# Building a minibinder around F65 of a DUF4160 protein

F65 projects from a helix of the target, a DUF4160 domain-containing protein from Bifidobacterium. Toward one side of this aromatic ring lie the positively charged K58, R61 and R62; toward the other lie the small, polar T68 and S69.

Target sequence: MPEIFSFAGYSIYFTALDRDHGVHVHVAQGSRHDLARFVLNADGTVSLAHNKGGLSAKSIRRLQFFLTSNYGDVLAVWRMFFGDDYHFER

Starting binder, 88 residues: MSEEKKILLKAVKEIEEGVREFIRLVKEGKIIEADNKMLELAVRLYKAGALSSAVASFLVELFFLASEEGEEKKVEKVLERLKKYARQ

In silico complex, binder last:
Amino acid sequence: MPEIFSFAGYSIYFTALDRDHGVHVHVAQGSRHDLARFVLNADGTVSLAHNKGGLSAKSIRRLQFFLTSNYGDVLAVWRMFFGDDYHFER
Amino acid sequence: MSEEKKILLKAVKEIEEGVREFIRLVKEGKIIEADNKMLELAVRLYKAGALSSAVASFLVELFFLASEEGEEKKVEKVLERLKKYARQ
Repeated sequence: MPEIFSFAGYSIYFTALDRDHGVHVHVAQGSRHDLARFVLNADGTVSLAHNKGGLSAKSIRRLQFFLTSNYGDVLAVWRMFFGDDYHFER
Repeated sequence: MSEEKKILLKAVKEIEEGVREFIRLVKEGKIIEADNKMLELAVRLYKAGALSSAVASFLVELFFLASEEGEEKKVEKVLERLKKYARQ
């Protein structure tokens, strides 16, 4: 799956299965996939949906801040990949 | 002055103030409040159209450095680079 960003050793990406869901991203590290999931909210905030990979609190805060600071770029790539009829869960 | 330049200069001022407040709050032990204020800053800059790729990169670098103890000199250097960027 295409990586949107590389950050602090993590890959941030979408999957084709994400299509009809609200805008979100997955986090991977090396061969470890879907370690965490972040949801983009309509108000410009970013929420953690799960941390099944057990990433540290520090890593989660840094990922959240990175995604919040790059919110517009993340959304733009989602639109490029899935189209302009996207939605937000919140 | 162009509207884009005004937005950039205001963003730089808000980033400097926000980063300095973040450092102060962290030194006071108010970690959750500090983090929330930086998230609020990022959202406010996004809504203002101020988060170009360059500005976002500065902001992320500043947050990471300011989050580490003893990195205040590096924070000041990045703030200097941001101000220089805004002047060109």

The binder's second and third helices surround the target's F65 with M38, L39, L59, V60 and F63. All structures and outcomes here are predictions, with no affinity measurements behind them. Each mutant carries two replacements in the binder and is compared with the template, the best design so far.

## The F65 patch and its borders

The first mutant combines D35→L, removing a salt bridge to the target's R61, with F63→W, enlarging a ring that rests on the target's F65. By the model, it is far less likely to bind. No reliable arrangement of the complex emerges. Leucine cannot pair with a charge and tryptophan may need too much room, so either could be responsible.

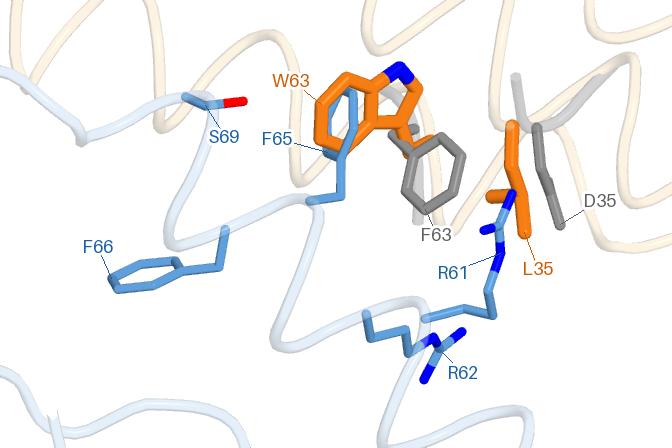
D35→L and F63→W overlaid on the template's pose near target R61, R62 and F65, with old side chains gray, new ones orange and target residues blue. Only one of the repeated predictions is pictured each time, with dashes for its possible hydrogen bonds; the description keeps to bonds found in a majority of the models.

L51→K and F64→K put lysines where the binder touches the target's S69 and its F7 and R62, respectively. The predicted likelihood of binding falls steeply, and the binder finds no definite position. Both replacements trade nonpolar packing for charge, and K64 may also be repelled by the target's arginine.

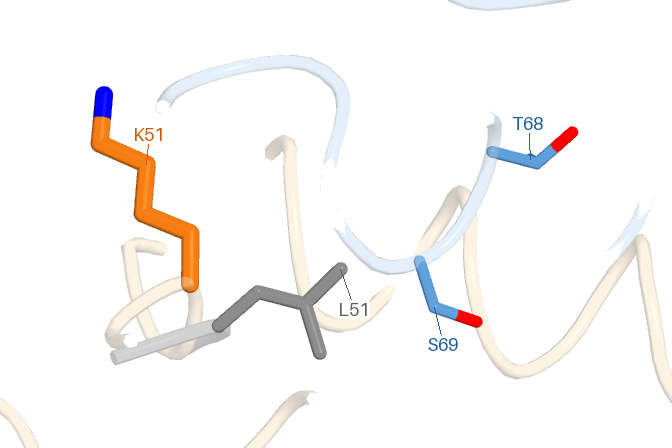
L51→K overlaid on the template's pose beside target T68 and S69.

L39→Q changes a leucine lying across the target's Q64, F65 and T68, while L51→F enlarges the contact with target S69. This mutant is much less likely to bind in the model, which cannot place it with confidence. A polar amide may suit the central patch poorly, or the new ring may crowd the binder's loop.

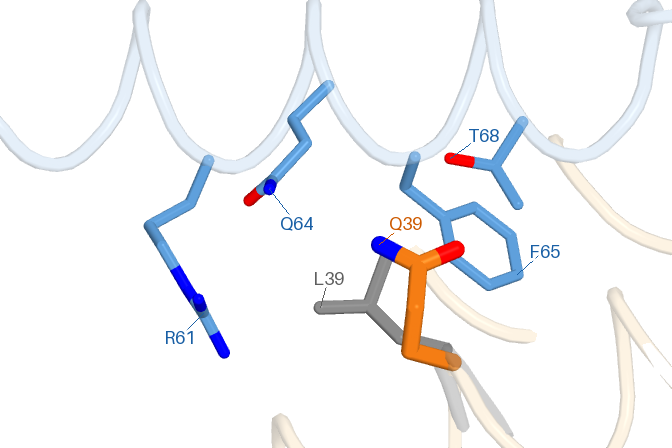
L39→Q overlaid on the template's pose among target R61, Q64, F65 and T68.

## The rings facing F65, F7 and R62

F63→W returns with F64→Y, altering the neighboring rings that meet the target's F65 and its F7 and R62. Binding becomes far less likely, by the model, with no dependable pose. Both positions stay aromatic, which suggests that aromatic character alone is insufficient.

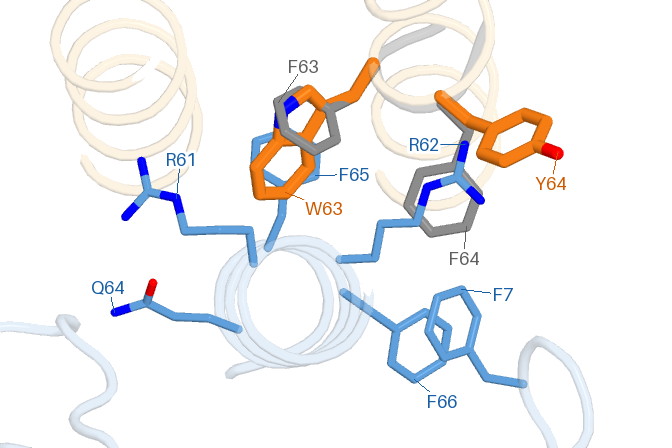
F63→W and F64→Y overlaid on the template's pose near target F7, R62 and F65.

The same F63→W, over target F65, now accompanies F64→L, a smaller side chain facing target F7 and R62. The model again finds binding much less likely and the placement uncertain. Tryptophan has fared badly with three different partners, making its bulk a reasonable suspect, although it is never tested alone.

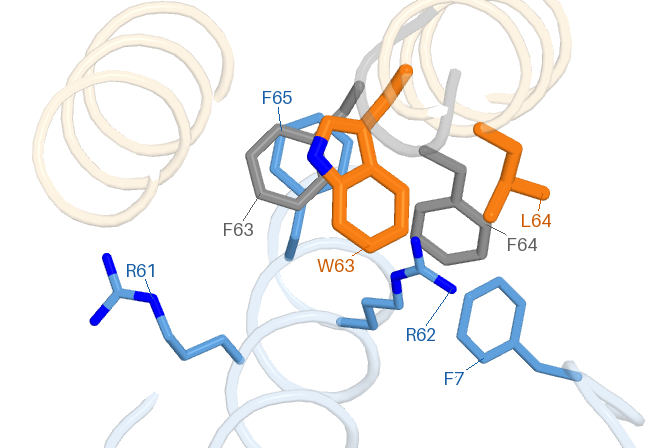
F63→W and F64→L near target F7, R61, R62 and F65.

## The two ends of the interface

V43→H replaces a valine nestled against the target's G44 and T45, and F64→E replaces the ring on target F7 and R62. The mutant is far less likely to bind, according to the model, and has no settled pose. Glutamate could in principle pair with arginine, but it gives up hydrophobic surface; histidine may also be too large for a close approach to the strand.

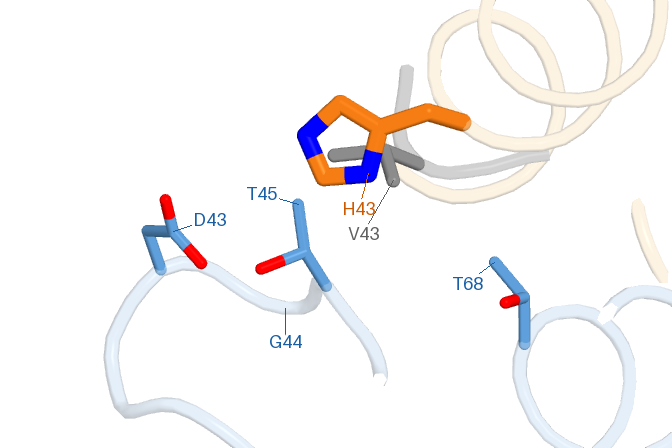
V43→H beside target D43, G44, T45 and T68.

L59→F enlarges a side chain touching the target's F65, and E68→Y removes the carboxylate bridging target K58 and R62. The computed chance of binding drops sharply. Without a trustworthy pose, crowding at the center and lost salt bridges at the edge are both plausible causes.

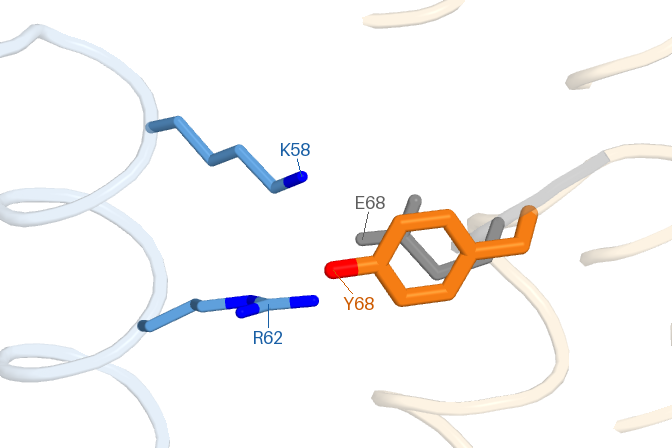
E68→Y overlaid on the template's pose near target K58 and R62.

## Polar groups around the core

F63→Y adds a hydroxyl to the ring on target F65, while E72→D shortens a binder residue with no lasting target contact. By the model, this mutant is more likely to bind, and it becomes the template. Y63 keeps its contact with F65 and also reaches the target's R62. Tyrosine plausibly suits a boundary between nonpolar and charged surfaces, though D72, still without a steady contact, could contribute indirectly.

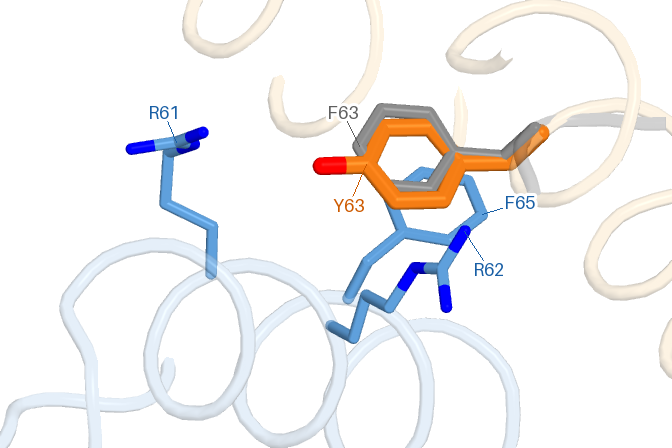
F63→Y beside target R61, R62 and F65.

K47→H changes a residue hydrogen-bonded to the backbone of target D43, and S53→Y changes one hydrogen-bonded to target D73. The mutant is about as likely to bind, in the model, so the template stands. H47 preserves the backbone bond, whereas Y53 only grazes D73. The serine's bond therefore appears dispensable in this combination.

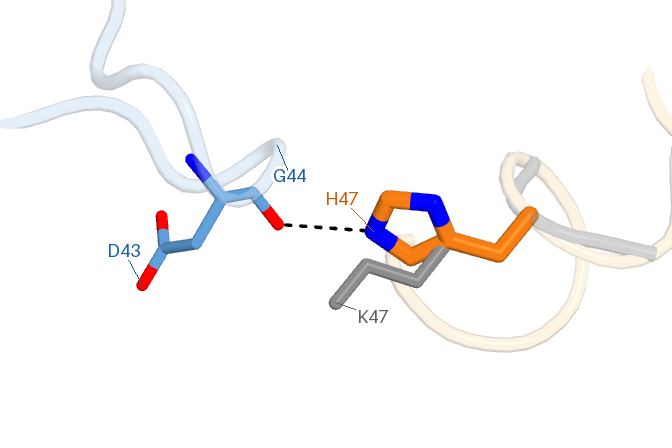
K47→H beside target D43 and G44.

## Packing along the second helix

I31→V trims a residue that just brushes the target's R61, and L39→F puts a ring where leucine meets target Q64, F65 and T68. The modelled likelihood of binding is essentially unchanged, and neither replacement is kept. V31 makes no steady contact, while F39 touches R61, Q64 and F65. The binder's A42 shifts from target T68 to F65, its A56 meets target S69, and its Y63 loses target R62. These gains and losses may cancel.

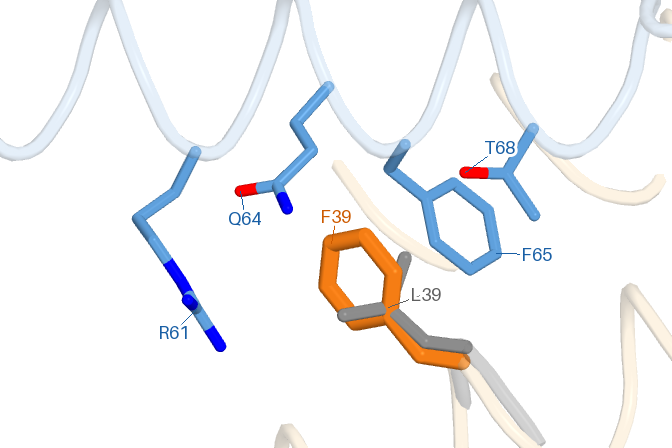
L39→F among target R61, Q64, F65 and T68.

V43→I extends the side chain resting on target T45, and F64→D replaces the ring against target F7 and R62. The model makes this mutant far less likely to bind. I43 still meets T45, and D64 forms a salt bridge with R62, but the binder's E68 loses its own bridge to that arginine. Binder A42 also leaves target T68, although binder A56 and V60 gain target S69 and F7, respectively. The new ion pair seems merely to displace an old one, at the cost of nonpolar packing.

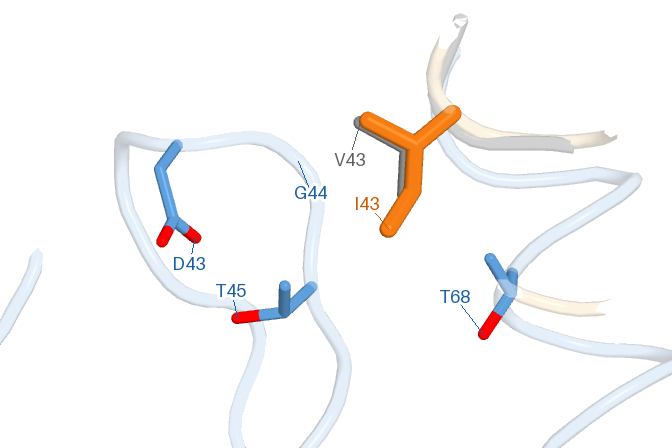
V43→I near target D43, G44, T45 and T68.

## The aliphatic contacts and their charged neighbors

D35→S and L59→S substitute serines for the salt bridge to target R61 and a contact with target F65. Binding is much less likely by the model, and no convincing complex forms. Serine offers neither aspartate's charge nor leucine's nonpolar bulk, so both losses may matter.

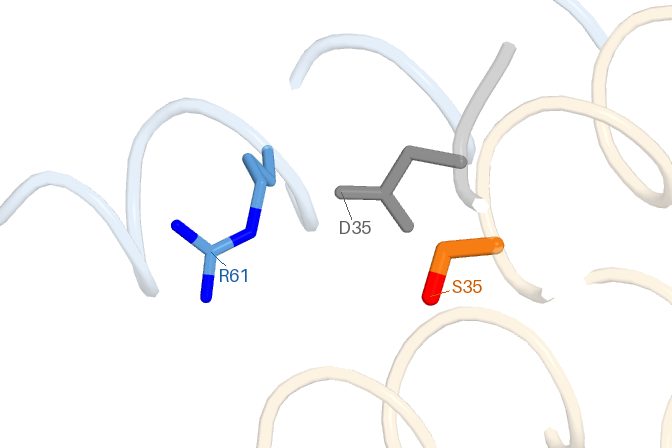
D35→S overlaid on the template's pose beside target R61.

K47→Y alters the hydrogen bond donor to the backbone of target D43, while V60→R alters the valine against target F65 and F66. The result is a large fall in the predicted likelihood of binding, with the pose unresolved. A long, charged arginine probably fits badly against two phenylalanines, though the tyrosine cannot be cleared.

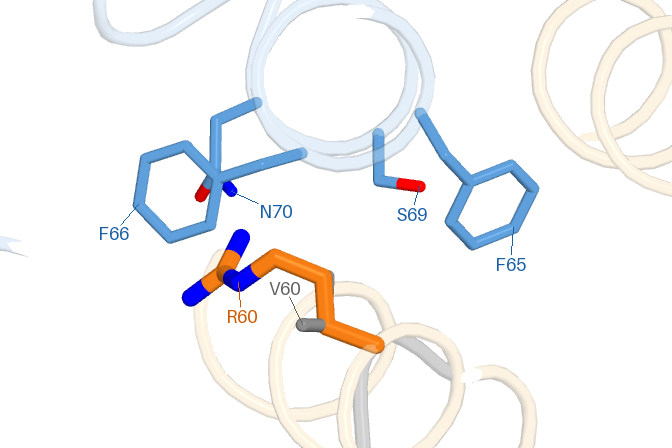
V60→R overlaid on the template's pose near target F65, F66, S69 and N70.

K47→H, at the bond to target D43, is now paired with F64→I, at the contact with target F7 and R62. This mutant is more likely to bind, by the model, and takes over as the template. H47 keeps the backbone bond, and I64 rests on R62. Binder V60 picks up F7, and binder A56 meets target S69. Since H47 appeared earlier in a neutral pair, the compact isoleucine is the likelier contributor. The added contacts cannot fully explain the gain, however, as they also arise in the mutant carrying D64.

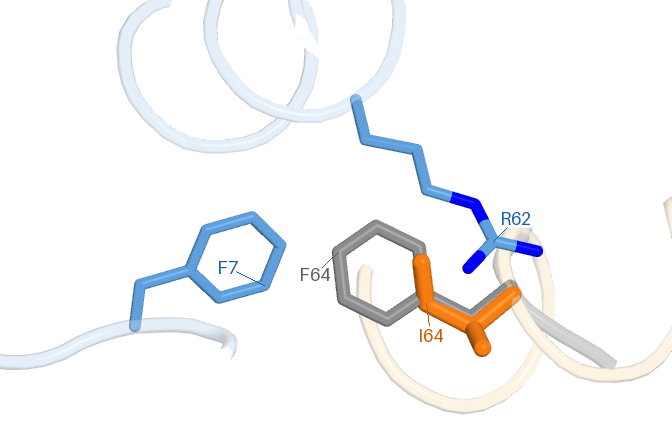
F64→I beside target F7 and R62.

## The flanks of the target helix

A42→E introduces a charge where alanine meets target T68, and Y63→R replaces the ring on target R62 and F65. The model judges binding far less likely and gives no firm placement. Glutamate may overfill a tight space, while the new arginine would face another positive charge.

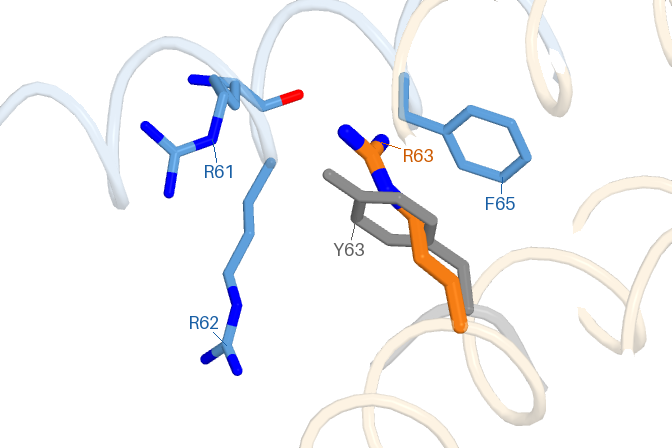
Y63→R overlaid on the template's pose near target R61, R62 and F65.

L39→Y and L59→D change two leucines touching target F65, the first of which also meets target Q64 and T68. This mutant is much less likely to bind, by the model, and its pose is indeterminate. Because a ring at binder position 39 was tolerated earlier, burial of the aspartate is the stronger suspect, though tyrosine's hydroxyl may add to the cost.

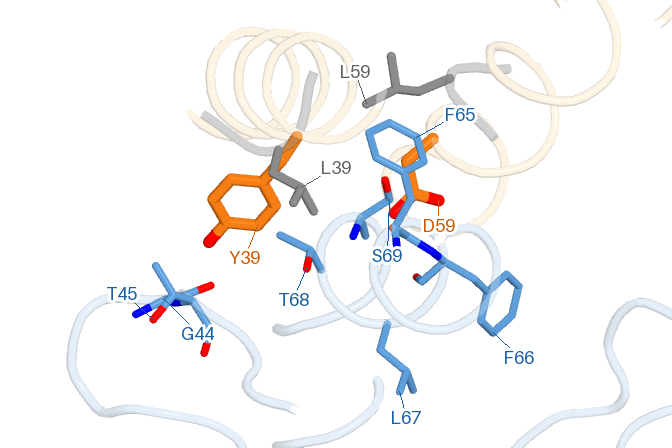
L39→Y and L59→D overlaid on the template's pose near target F65, F66, T68 and S69.

## What the target asks of a binder

The best design carries K47→H, F63→Y, F64→I and E72→D. By the model, it is far more likely to bind than the starting design, and its interface is predicted with confidence.

Final binder: MSEEKKILLKAVKEIEEGVREFIRLVKEGKIIEADNKMLELAVRLYHAGALSSAVASFLVELYILASEEGEDKKVEKVLERLKKYARQ

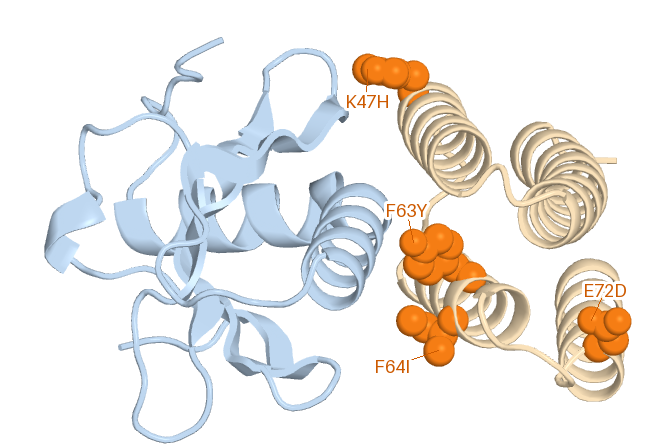
The final complex, with the target pale blue, the binder pale orange and side chains that differ from the start shown as orange spheres.

The predictions favor a hydrophobic cradle for the target's F65, built from binder M38, L39, L59 and V60 and edged by Y63. At binder position 64 they favor isoleucine against target R62; mutants with lysine, glutamate, aspartate, tyrosine or leucine there all fare badly, although each carries a second replacement.

Acidic side chains are favored at the rim, where binder D35 pairs with target R61, and binder E68 with target K58 and R62. Binder S67 adds a hydrogen bond to R62. At the other end, binder A42, V43, Y46 and L51 supply close packing, and either lysine or histidine at 47 can bond to the backbone of target D43.

With the caution that every replacement is tested in a pair, the predictions favor avoiding tryptophan or arginine at binder position 63, charged or small polar residues at 59 and 60, larger polar groups at 42 and 43, and loss of the rim's salt bridges.